# Antibody Fv variants against Tail protein X

The target, Tail protein X: MTQYITRQFDELDAICHRFYGRTQGTVETVMAVNRDLSDLMPILPQGLVIELPDLPQPEATETLRIWST

The starting Fv, with heavy (HC) and light (LC) chains each numbered sequentially: VH: EVQLVESGGGLVQPGGSLRLSCAASGFTVSDYMMHWVRQAPGKGLEWVGWIHPSFDETNYADSVKGRFTISADTSKNTAYLQMNSLRAEDTAVYYCARDWSPTGYFISEYLAIAYWGQGTLVTVSS VL: DIQMTQSPSSLSASVGDRVTITCRASQDVRYLLAWYQQKPGKAPKLLIYSADKLESGVPSRFSGSGSGTDFTLTISSLQPEDFATYYCQQGYYGPWTFGQGTKVEIK

Backbone model:
Amino acid sequence: MTQYITRQFDELDAICHRFYGRTQGTVETVMAVNRDLSDLMPILPQGLVIELPDLPQPEATETLRIWST
Amino acid sequence: EVQLVESGGGLVQPGGSLRLSCAASGFTVSDYMMHWVRQAPGKGLEWVGWIHPSFDETNYADSVKGRFTISADTSKNTAYLQMNSLRAEDTAVYYCARDWSPTGYFISEYLAIAYWGQGTLVTVSS
Amino acid sequence: DIQMTQSPSSLSASVGDRVTITCRASQDVRYLLAWYQQKPGKAPKLLIYSADKLESGVPSRFSGSGSGTDFTLTISSLQPEDFATYYCQQGYYGPWTFGQGTKVEIK
Repeated sequence: MTQYITRQFDELDAICHRFYGRTQGTVETVMAVNRDLSDLMPILPQGLVIELPDLPQPEATETLRIWST
Repeated sequence: EVQLVESGGGLVQPGGSLRLSCAASGFTVSDYMMHWVRQAPGKGLEWVGWIHPSFDETNYADSVKGRFTISADTSKNTAYLQMNSLRAEDTAVYYCARDWSPTGYFISEYLAIAYWGQGTLVTVSS
Repeated sequence: DIQMTQSPSSLSASVGDRVTITCRASQDVRYLLAWYQQKPGKAPKLLIYSADKLESGVPSRFSGSGSGTDFTLTISSLQPEDFATYYCQQGYYGPWTFGQGTKVEIK
């Protein structure tokens, strides 16, 4: 499990996008692992340690983008 | 081998300024979160602050916020603690310390203050 | 700020005794708690990280437990070299904070 120390003005969806490559299906899971995040959102305080659990990659979504015409 | 050597401590009058240095060897200061921790004579440990590896963010204890500044210089492999508006209660041994793991954007190992220098004494007295 | 309160402030024990030190956080710090040992005139030494994980090179008589707000450091059989002051420290939410310390004296 990966950890992240929040920067000044961090928002969870931006953190998830940077780590997972997407926000879809990530923010809710991270909030479940890191209880009390909802009380600190939307702009997280500097210096908070967040756990980032491993999540499945959305390979089907990438494939559809390549093949959609 | 990881080593941290503090210097720059001494006697200073209240309201004065002092800069502490932490010379590092065995690692690059810009790769790790660096901490300052102090201990007043006969008292417990007090975390002073940290500097994030990219030198772009710091965090401080409320007791020193606005008066102390942590910085680092990769070319000298040295971290600094600039102390301004010093008070008698700032009298302490000041330790420089390194976090255990490399502190990139994301951390794959644990965070803990694992490597400590020998400390340097700062005395704030008239 | 998250306040860390240790109990007791000091204790005396004999070699071979089981020693227990507690640490209470004013807010939930999950498992992000460390324990340090400091001997007179020396820098602190990391003993336990992540509440219950033993740092490399630390004797197995040391153990940590707890999560959330209540944490315990246990020395299962006190040795003469364990005379020291012990500190807990939360690393969950800045500013990071230490407990006030527990001095262990050996008779």

All structures and binding outcomes here were computed, and none was measured.

## 1. LC R30H + Y92V

LC Arg30, in CDR-L1, formed a salt bridge with target Glu51 and a hydrogen bond to Asn34. LC Tyr92, in CDR-L3, lay against target Leu48 and paired its backbone with Val49. The variant ranked lower than the start, which remained the running best. No reliable pose emerged; losing the positive charge, the ring or both may have been responsible.

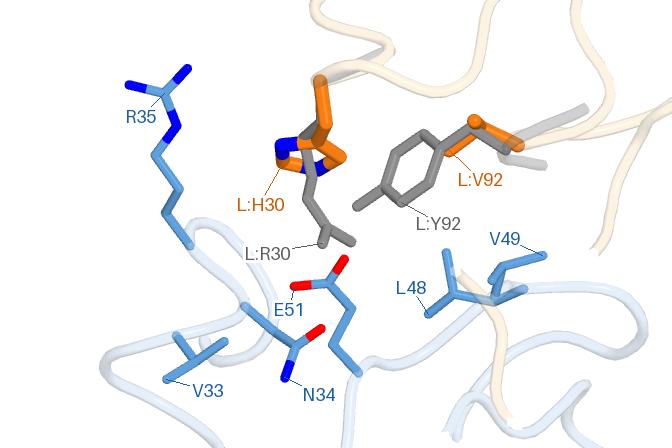
LC R30H + Y92V overlaid on the earlier pose near target Asn34, Leu48, Val49 and Glu51, with old side chains gray, new ones orange and target residues blue. Each close-up shows one of several predicted models, with close polar atoms joined by dashes; the discussion ignores those that don't recur across predictions.

## 2. HC E57D + F106Y

HC Glu57, in CDR-H2, touched target Arg7 and hydrogen-bonded to the Gln8 backbone. HC Phe106, in CDR-H3, sat among target Thr2, Tyr4, Arg18, Phe19 and Leu52. The pair was predicted to diminish binding and was dropped. The model could not place the variant convincingly. A hydroxyl may be costly in that largely nonpolar patch, though the shorter acid was also a suspect.

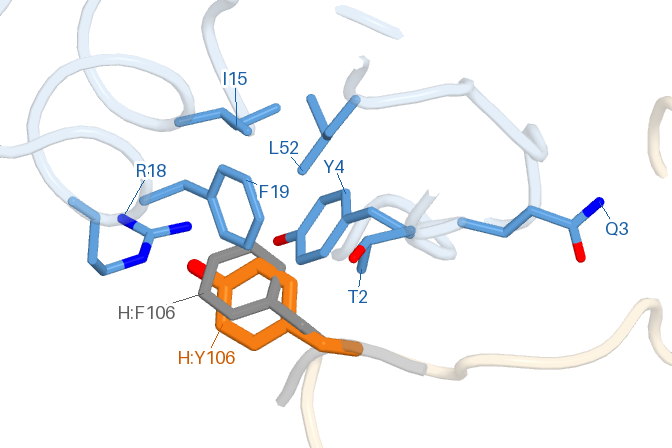
HC F106Y with target Tyr4, Arg18, Phe19 and Leu52.

## 3. HC E57Y + I107N

Alongside HC Glu57, the neighbor of target Arg7, this variant changed HC Ile107, which paired its backbone with target Gln3 and packed against Gln3 and Ile5. By the model it was less likely to bind, so the start stood. Its pose was uncertain, but removing an acid near arginine and putting an amide against isoleucine were both plausible costs.

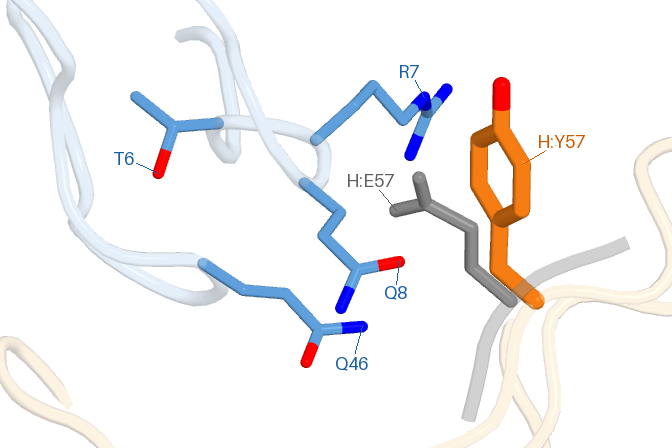
HC E57Y overlaid on the earlier pose beside target Arg7 and Gln8.

## 4. HC E57D + F106W

HC Glu57 was again shortened beside target Arg7, while HC Phe106, in the patch around target Tyr4 and Phe19, became tryptophan. This combination was predicted to stabilize the complex and became the running best.

HC Asp57 made a salt bridge with target Arg7. HC Trp106 gave up target Thr2 but reached Ile15, keeping Tyr4, Arg18, Phe19 and Leu52. Since variant 2 also carried the aspartate, tryptophan evidently suited this site better than tyrosine, perhaps by filling more of the space between the target's strands and helix.

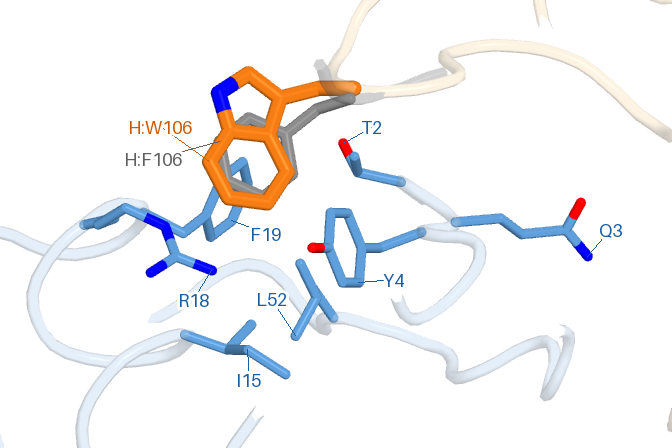
HC F106W with target Tyr4, Ile15, Arg18, Phe19 and Leu52.

## 5. HC D57Y

This mutation replaced HC Asp57, the salt-bridge partner of target Arg7. It was expected to reduce affinity sharply and was discarded. No dependable pose was found. As in variant 3, a bulky neutral ring had displaced an acid, so lost charge pairing or crowding seemed likely.

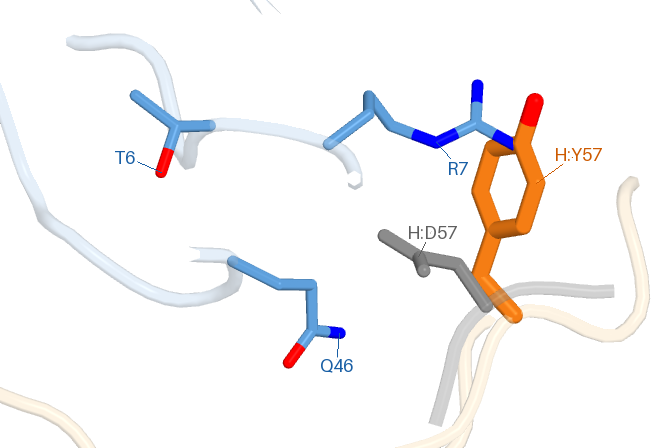
HC D57Y overlaid on the earlier pose near target Thr6, Arg7 and Gln46.

## 6. HC I107L + LC Y93R

HC Ile107 lay along the target strand bearing Gln3 and Ile5, and LC Tyr93 rested on target Pro45 and Leu48. The variant ranked far lower, leaving variant 4 as the running best. The complex could not be modelled with confidence. Leucine lacks the beta branch that favors strand geometry, and arginine brings charge to a nonpolar surface; either could have mattered.

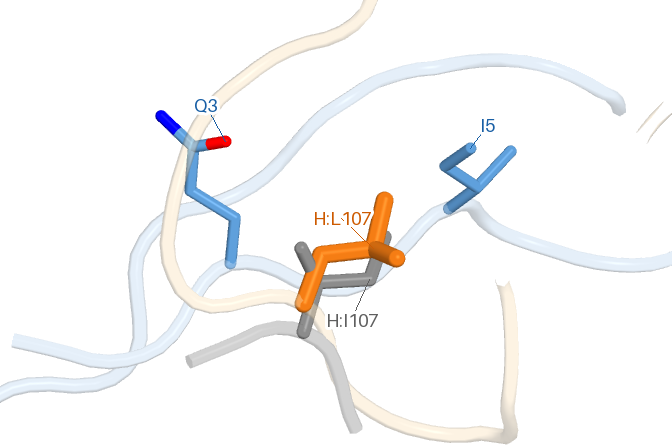
HC I107L beside target Gln3 and Ile5.

## 7. HC M33G + LC R30S

HC Met33, in CDR-H1, covered target Ile5. LC Arg30 engaged target Glu51, Asn34 and the Val49 backbone. Together the mutations were predicted to destabilize the complex severely, and neither was kept. With no trustworthy pose, I could only infer that stripping away both hydrophobic cover and a salt bridge was too much.

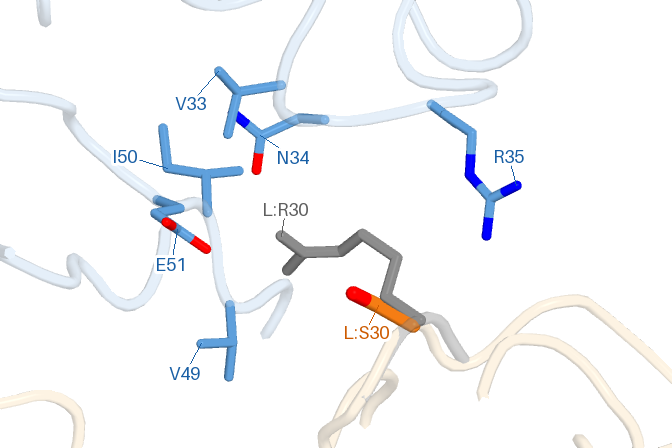
LC R30S overlaid on the earlier pose near target Asn34, Val49 and Glu51.

## 8. LC Y92R

LC Tyr92 contacted target Leu48 and made a backbone hydrogen bond with Val49. Arginine here was predicted to boost binding, and the variant took over as the running best.

LC Arg92 kept both contacts and added a salt bridge to target Asp36, plus hydrogen bonds to Asn34 and the Val49 backbone. Nearby, LC Asp28 lost its unfavorable proximity to target Asp36, and LC Tyr93 traded Pro45 for a hydrogen bond to Asp36. Arginine probably fit because its aliphatic stem could lie on the leucine while its charged tip reached the acidic loop.

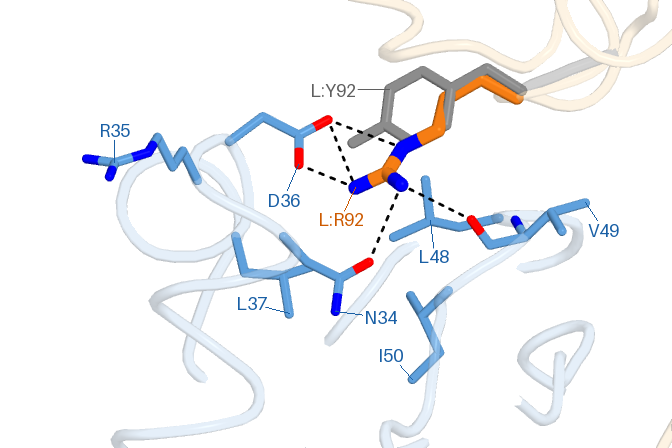
LC Y92R with target Asn34, Asp36, Leu48 and Val49.

## 9. LC R92Q

LC Arg92, which spanned target Leu48, Val49, Asn34 and Asp36, became a shorter, neutral glutamine. The model judged this less likely to bind, so arginine stayed. LC Gln92 retained only the bonds to the target Val49 backbone, and LC Asp28 again sat close to target Asp36. Polarity alone apparently could not replace the charge and reach.

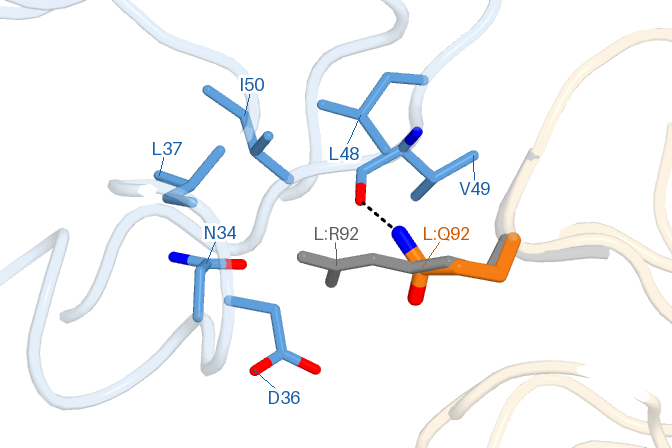
LC R92Q with target Asn34, Asp36, Leu48 and Val49.

## 10. HC Y105K + LC R92Y

HC Tyr105 leaned on target Tyr4 and hydrogen-bonded to Arg18, while LC Arg92 paired with target Asp36. A large drop in affinity was expected for this variant, and it was set aside.

The pose shifted, with HC Lys105 only grazing target Tyr4. LC Tyr92 held target Leu48 and Val49 but not Asp36, and LC Arg30 lost its bridge to Glu51. The reversion undid variant 8, and a lysine near target Arg18 may have added repulsion.

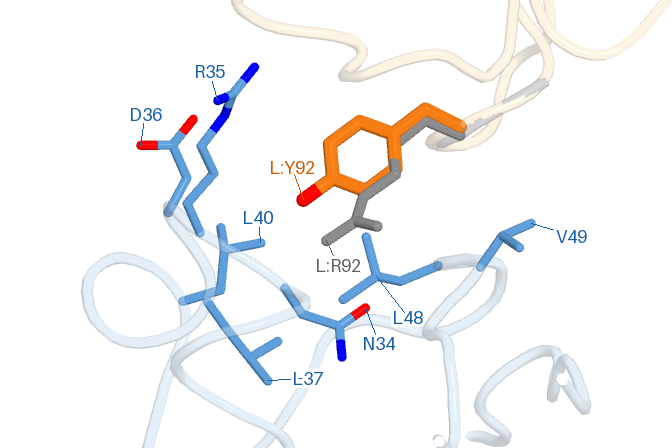
LC R92Y with target Asp36, Leu48 and Val49.

## 11. HC Y110F + LC R92L

HC Tyr110 only brushed target Gln3, whereas LC Arg92 held the Asp36 salt bridge and several hydrogen bonds. The variant ranked much lower and was not carried forward. It gave no credible pose. Leucine cannot make arginine's polar side-chain contacts, the likelier cause, although the missing hydroxyl was not tested separately.

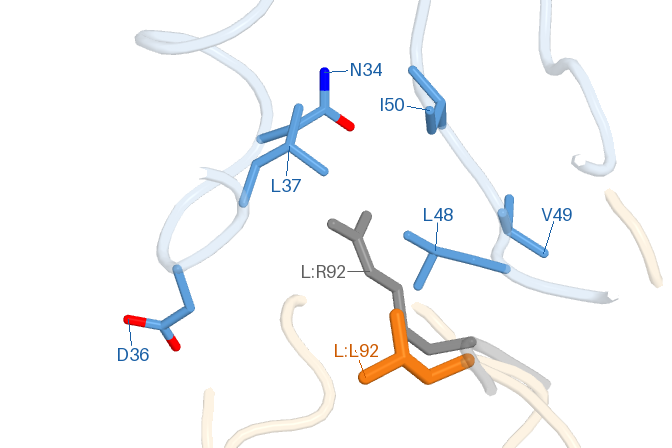
LC R92L near target Asp36, Leu48 and Val49.

## 12. HC W106R + E109N

HC Trp106 filled the patch around target Tyr4, Ile15 and Phe19, and HC Glu109 scarcely reached target Gln3. The mutations were predicted to diminish binding greatly, so variant 8 remained the running best. The binding mode was unresolved. A positive charge among nonpolar residues and beside target Arg18 was the obvious suspect, though the second mutation may have contributed.

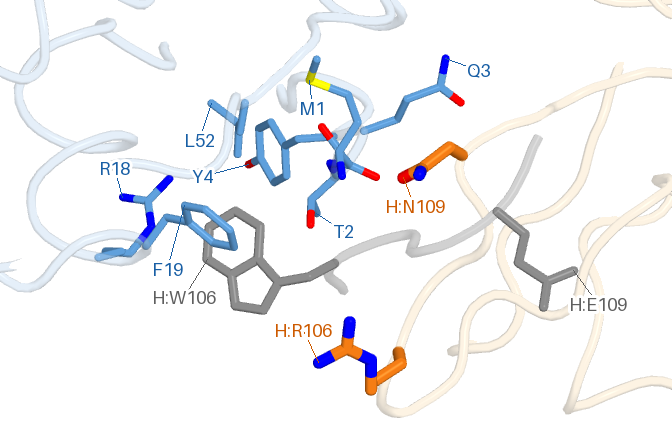
HC W106R + E109N overlaid on the earlier pose near target Gln3, Tyr4, Arg18 and Phe19.

## 13. HC F55W + N59R

In CDR-H2, HC Phe55 lay against target Arg7 and HC Asn59 hydrogen-bonded to target Gln46. The variant ranked lower, and both original residues stayed. HC Trp55 still touched target Arg7, while HC Arg59 packed against Gln46 and bonded to its backbone. These contacts did not explain the decline.

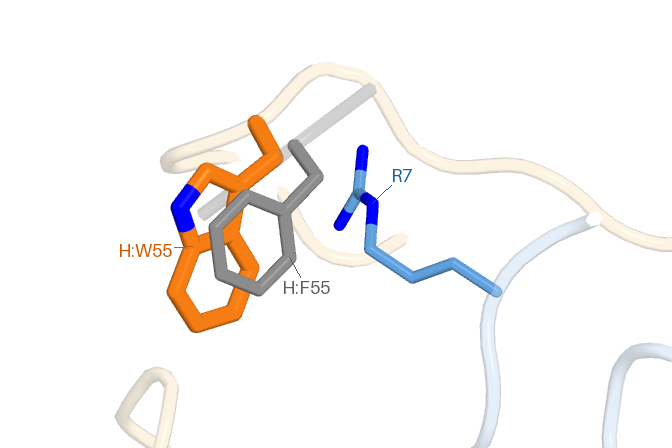
HC F55W beside target Arg7.

## 14. HC W106F

This reversion changed only HC Trp106, which touched target Tyr4, Ile15, Arg18, Phe19 and Leu52. It was predicted to destabilize the complex, and tryptophan was retained. HC Phe106 regained target Thr2 but lost Ile15. The comparison isolated a benefit of the larger ring, plausibly its reach toward the helix.

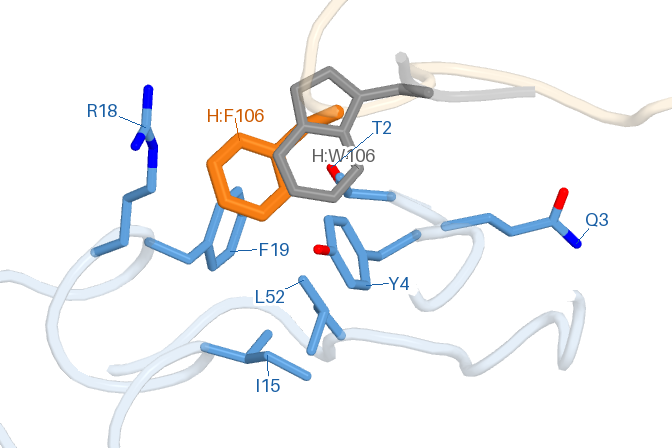
HC W106F with target Thr2, Tyr4, Ile15, Phe19 and Leu52.

## 15. LC Y93W + G94S

LC Tyr93 touched target Leu48 and hydrogen-bonded to Asp36, and LC Gly94 paired its backbone with target Gly47. The pair was expected to enhance affinity, making this the running best.

LC Trp93 contacted target Leu40 as well as Leu48, and LC Ser94 kept the backbone bond while also packing against Gly47. Hydrogen bonds to target Asp36, Asn34 and Gln46 disappeared, and LC Asp28 was again near Asp36. Extra packing presumably outweighed these costs, but neither mutation was tested alone.

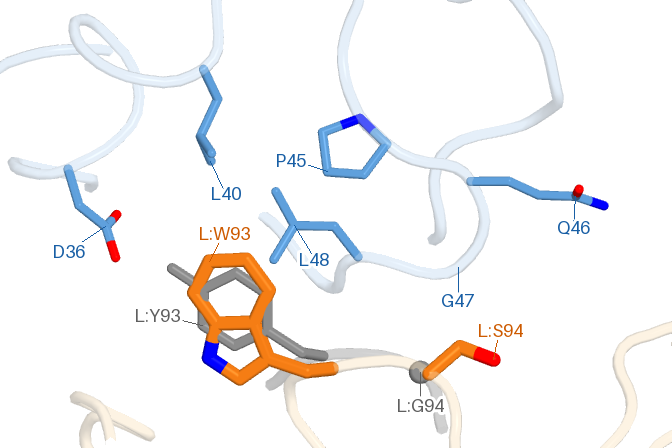
LC Y93W + G94S with target Asp36, Leu40, Gly47 and Leu48.

## 16. HC M33Y

HC Met33, resting on target Ile5, became tyrosine. Predicted binding was essentially unchanged, and methionine was kept. HC Tyr33 covered the same isoleucine; HC Tyr105 gained a hydrogen bond to target Tyr4, while HC Leu111 lost contact with Val49. Either side chain seemed adequate here.

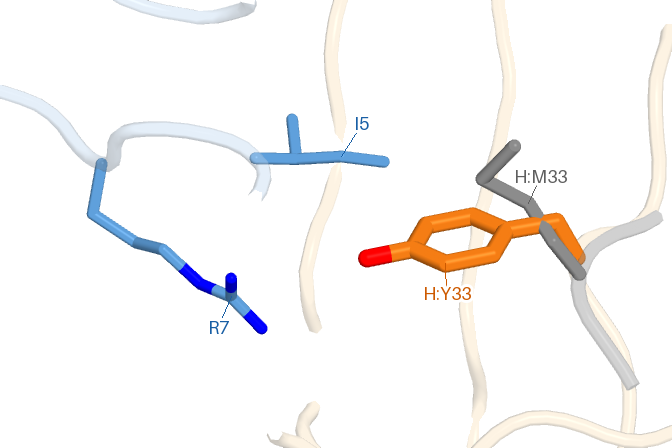
HC M33Y near target Ile5 and Arg7.

## The resulting design

Variant 15 was the best overall, carrying HC E57D + F106W and LC Y92R + Y93W + G94S. It ranked far higher than the start, with moderate confidence in its predicted interface.

Its sequence: VH: EVQLVESGGGLVQPGGSLRLSCAASGFTVSDYMMHWVRQAPGKGLEWVGWIHPSFDDTNYADSVKGRFTISADTSKNTAYLQMNSLRAEDTAVYYCARDWSPTGYWISEYLAIAYWGQGTLVTVSS VL: DIQMTQSPSSLSASVGDRVTITCRASQDVRYLLAWYQQKPGKAPKLLIYSADKLESGVPSRFSGSGSGTDFTLTISSLQPEDFATYYCQQGRWSPWTFGQGTKVEIK

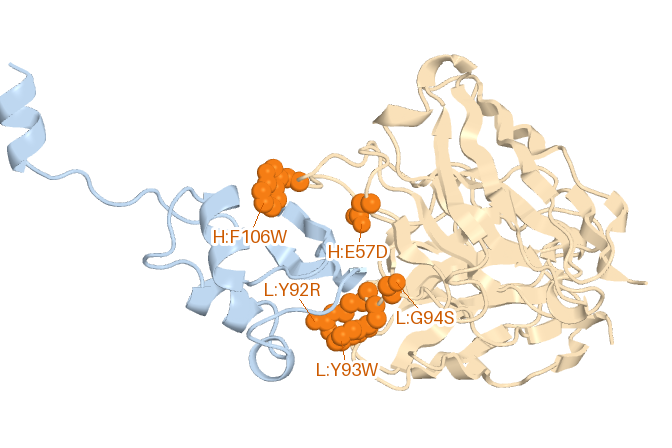
The whole final complex, with the target pale blue, the binder pale orange and side chains that differ from the start as orange spheres.

## What the predictions favored for this target

The predictions favored backbone pairing with two target strands, HC Ile107 with Gln3 and LC Arg92 and Ser94 with Val49 and Gly47, flanked by nonpolar packing. The clearest side-chain preferences were tryptophan at HC 106, for the patch around target Ile15 and Phe19, and arginine at LC 92, long and positive enough to reach target Asp36. LC Trp93, against target Leu40 and Leu48, was favored together with LC Ser94.

Target Ile5 was covered by HC Met33, Trp50, Ile107 and Leu111, with tyrosine also acceptable at HC 33. HC Tyr105 against target Tyr4 and LC Arg30 opposite target Glu51 looked worth keeping, though they were only changed in pairs. At HC 57, aspartate was favored over tyrosine, but its salt bridge to target Arg7 was not evident in the final model.

The predictions argued against a neutral residue at LC 92, a smaller ring at HC 106 and tyrosine at HC 57. Less certainly, since the evidence came from paired mutations, they disfavored positive charge at HC 105, HC 106 or LC 93, and small or polar replacements for the residues covering target Ile5.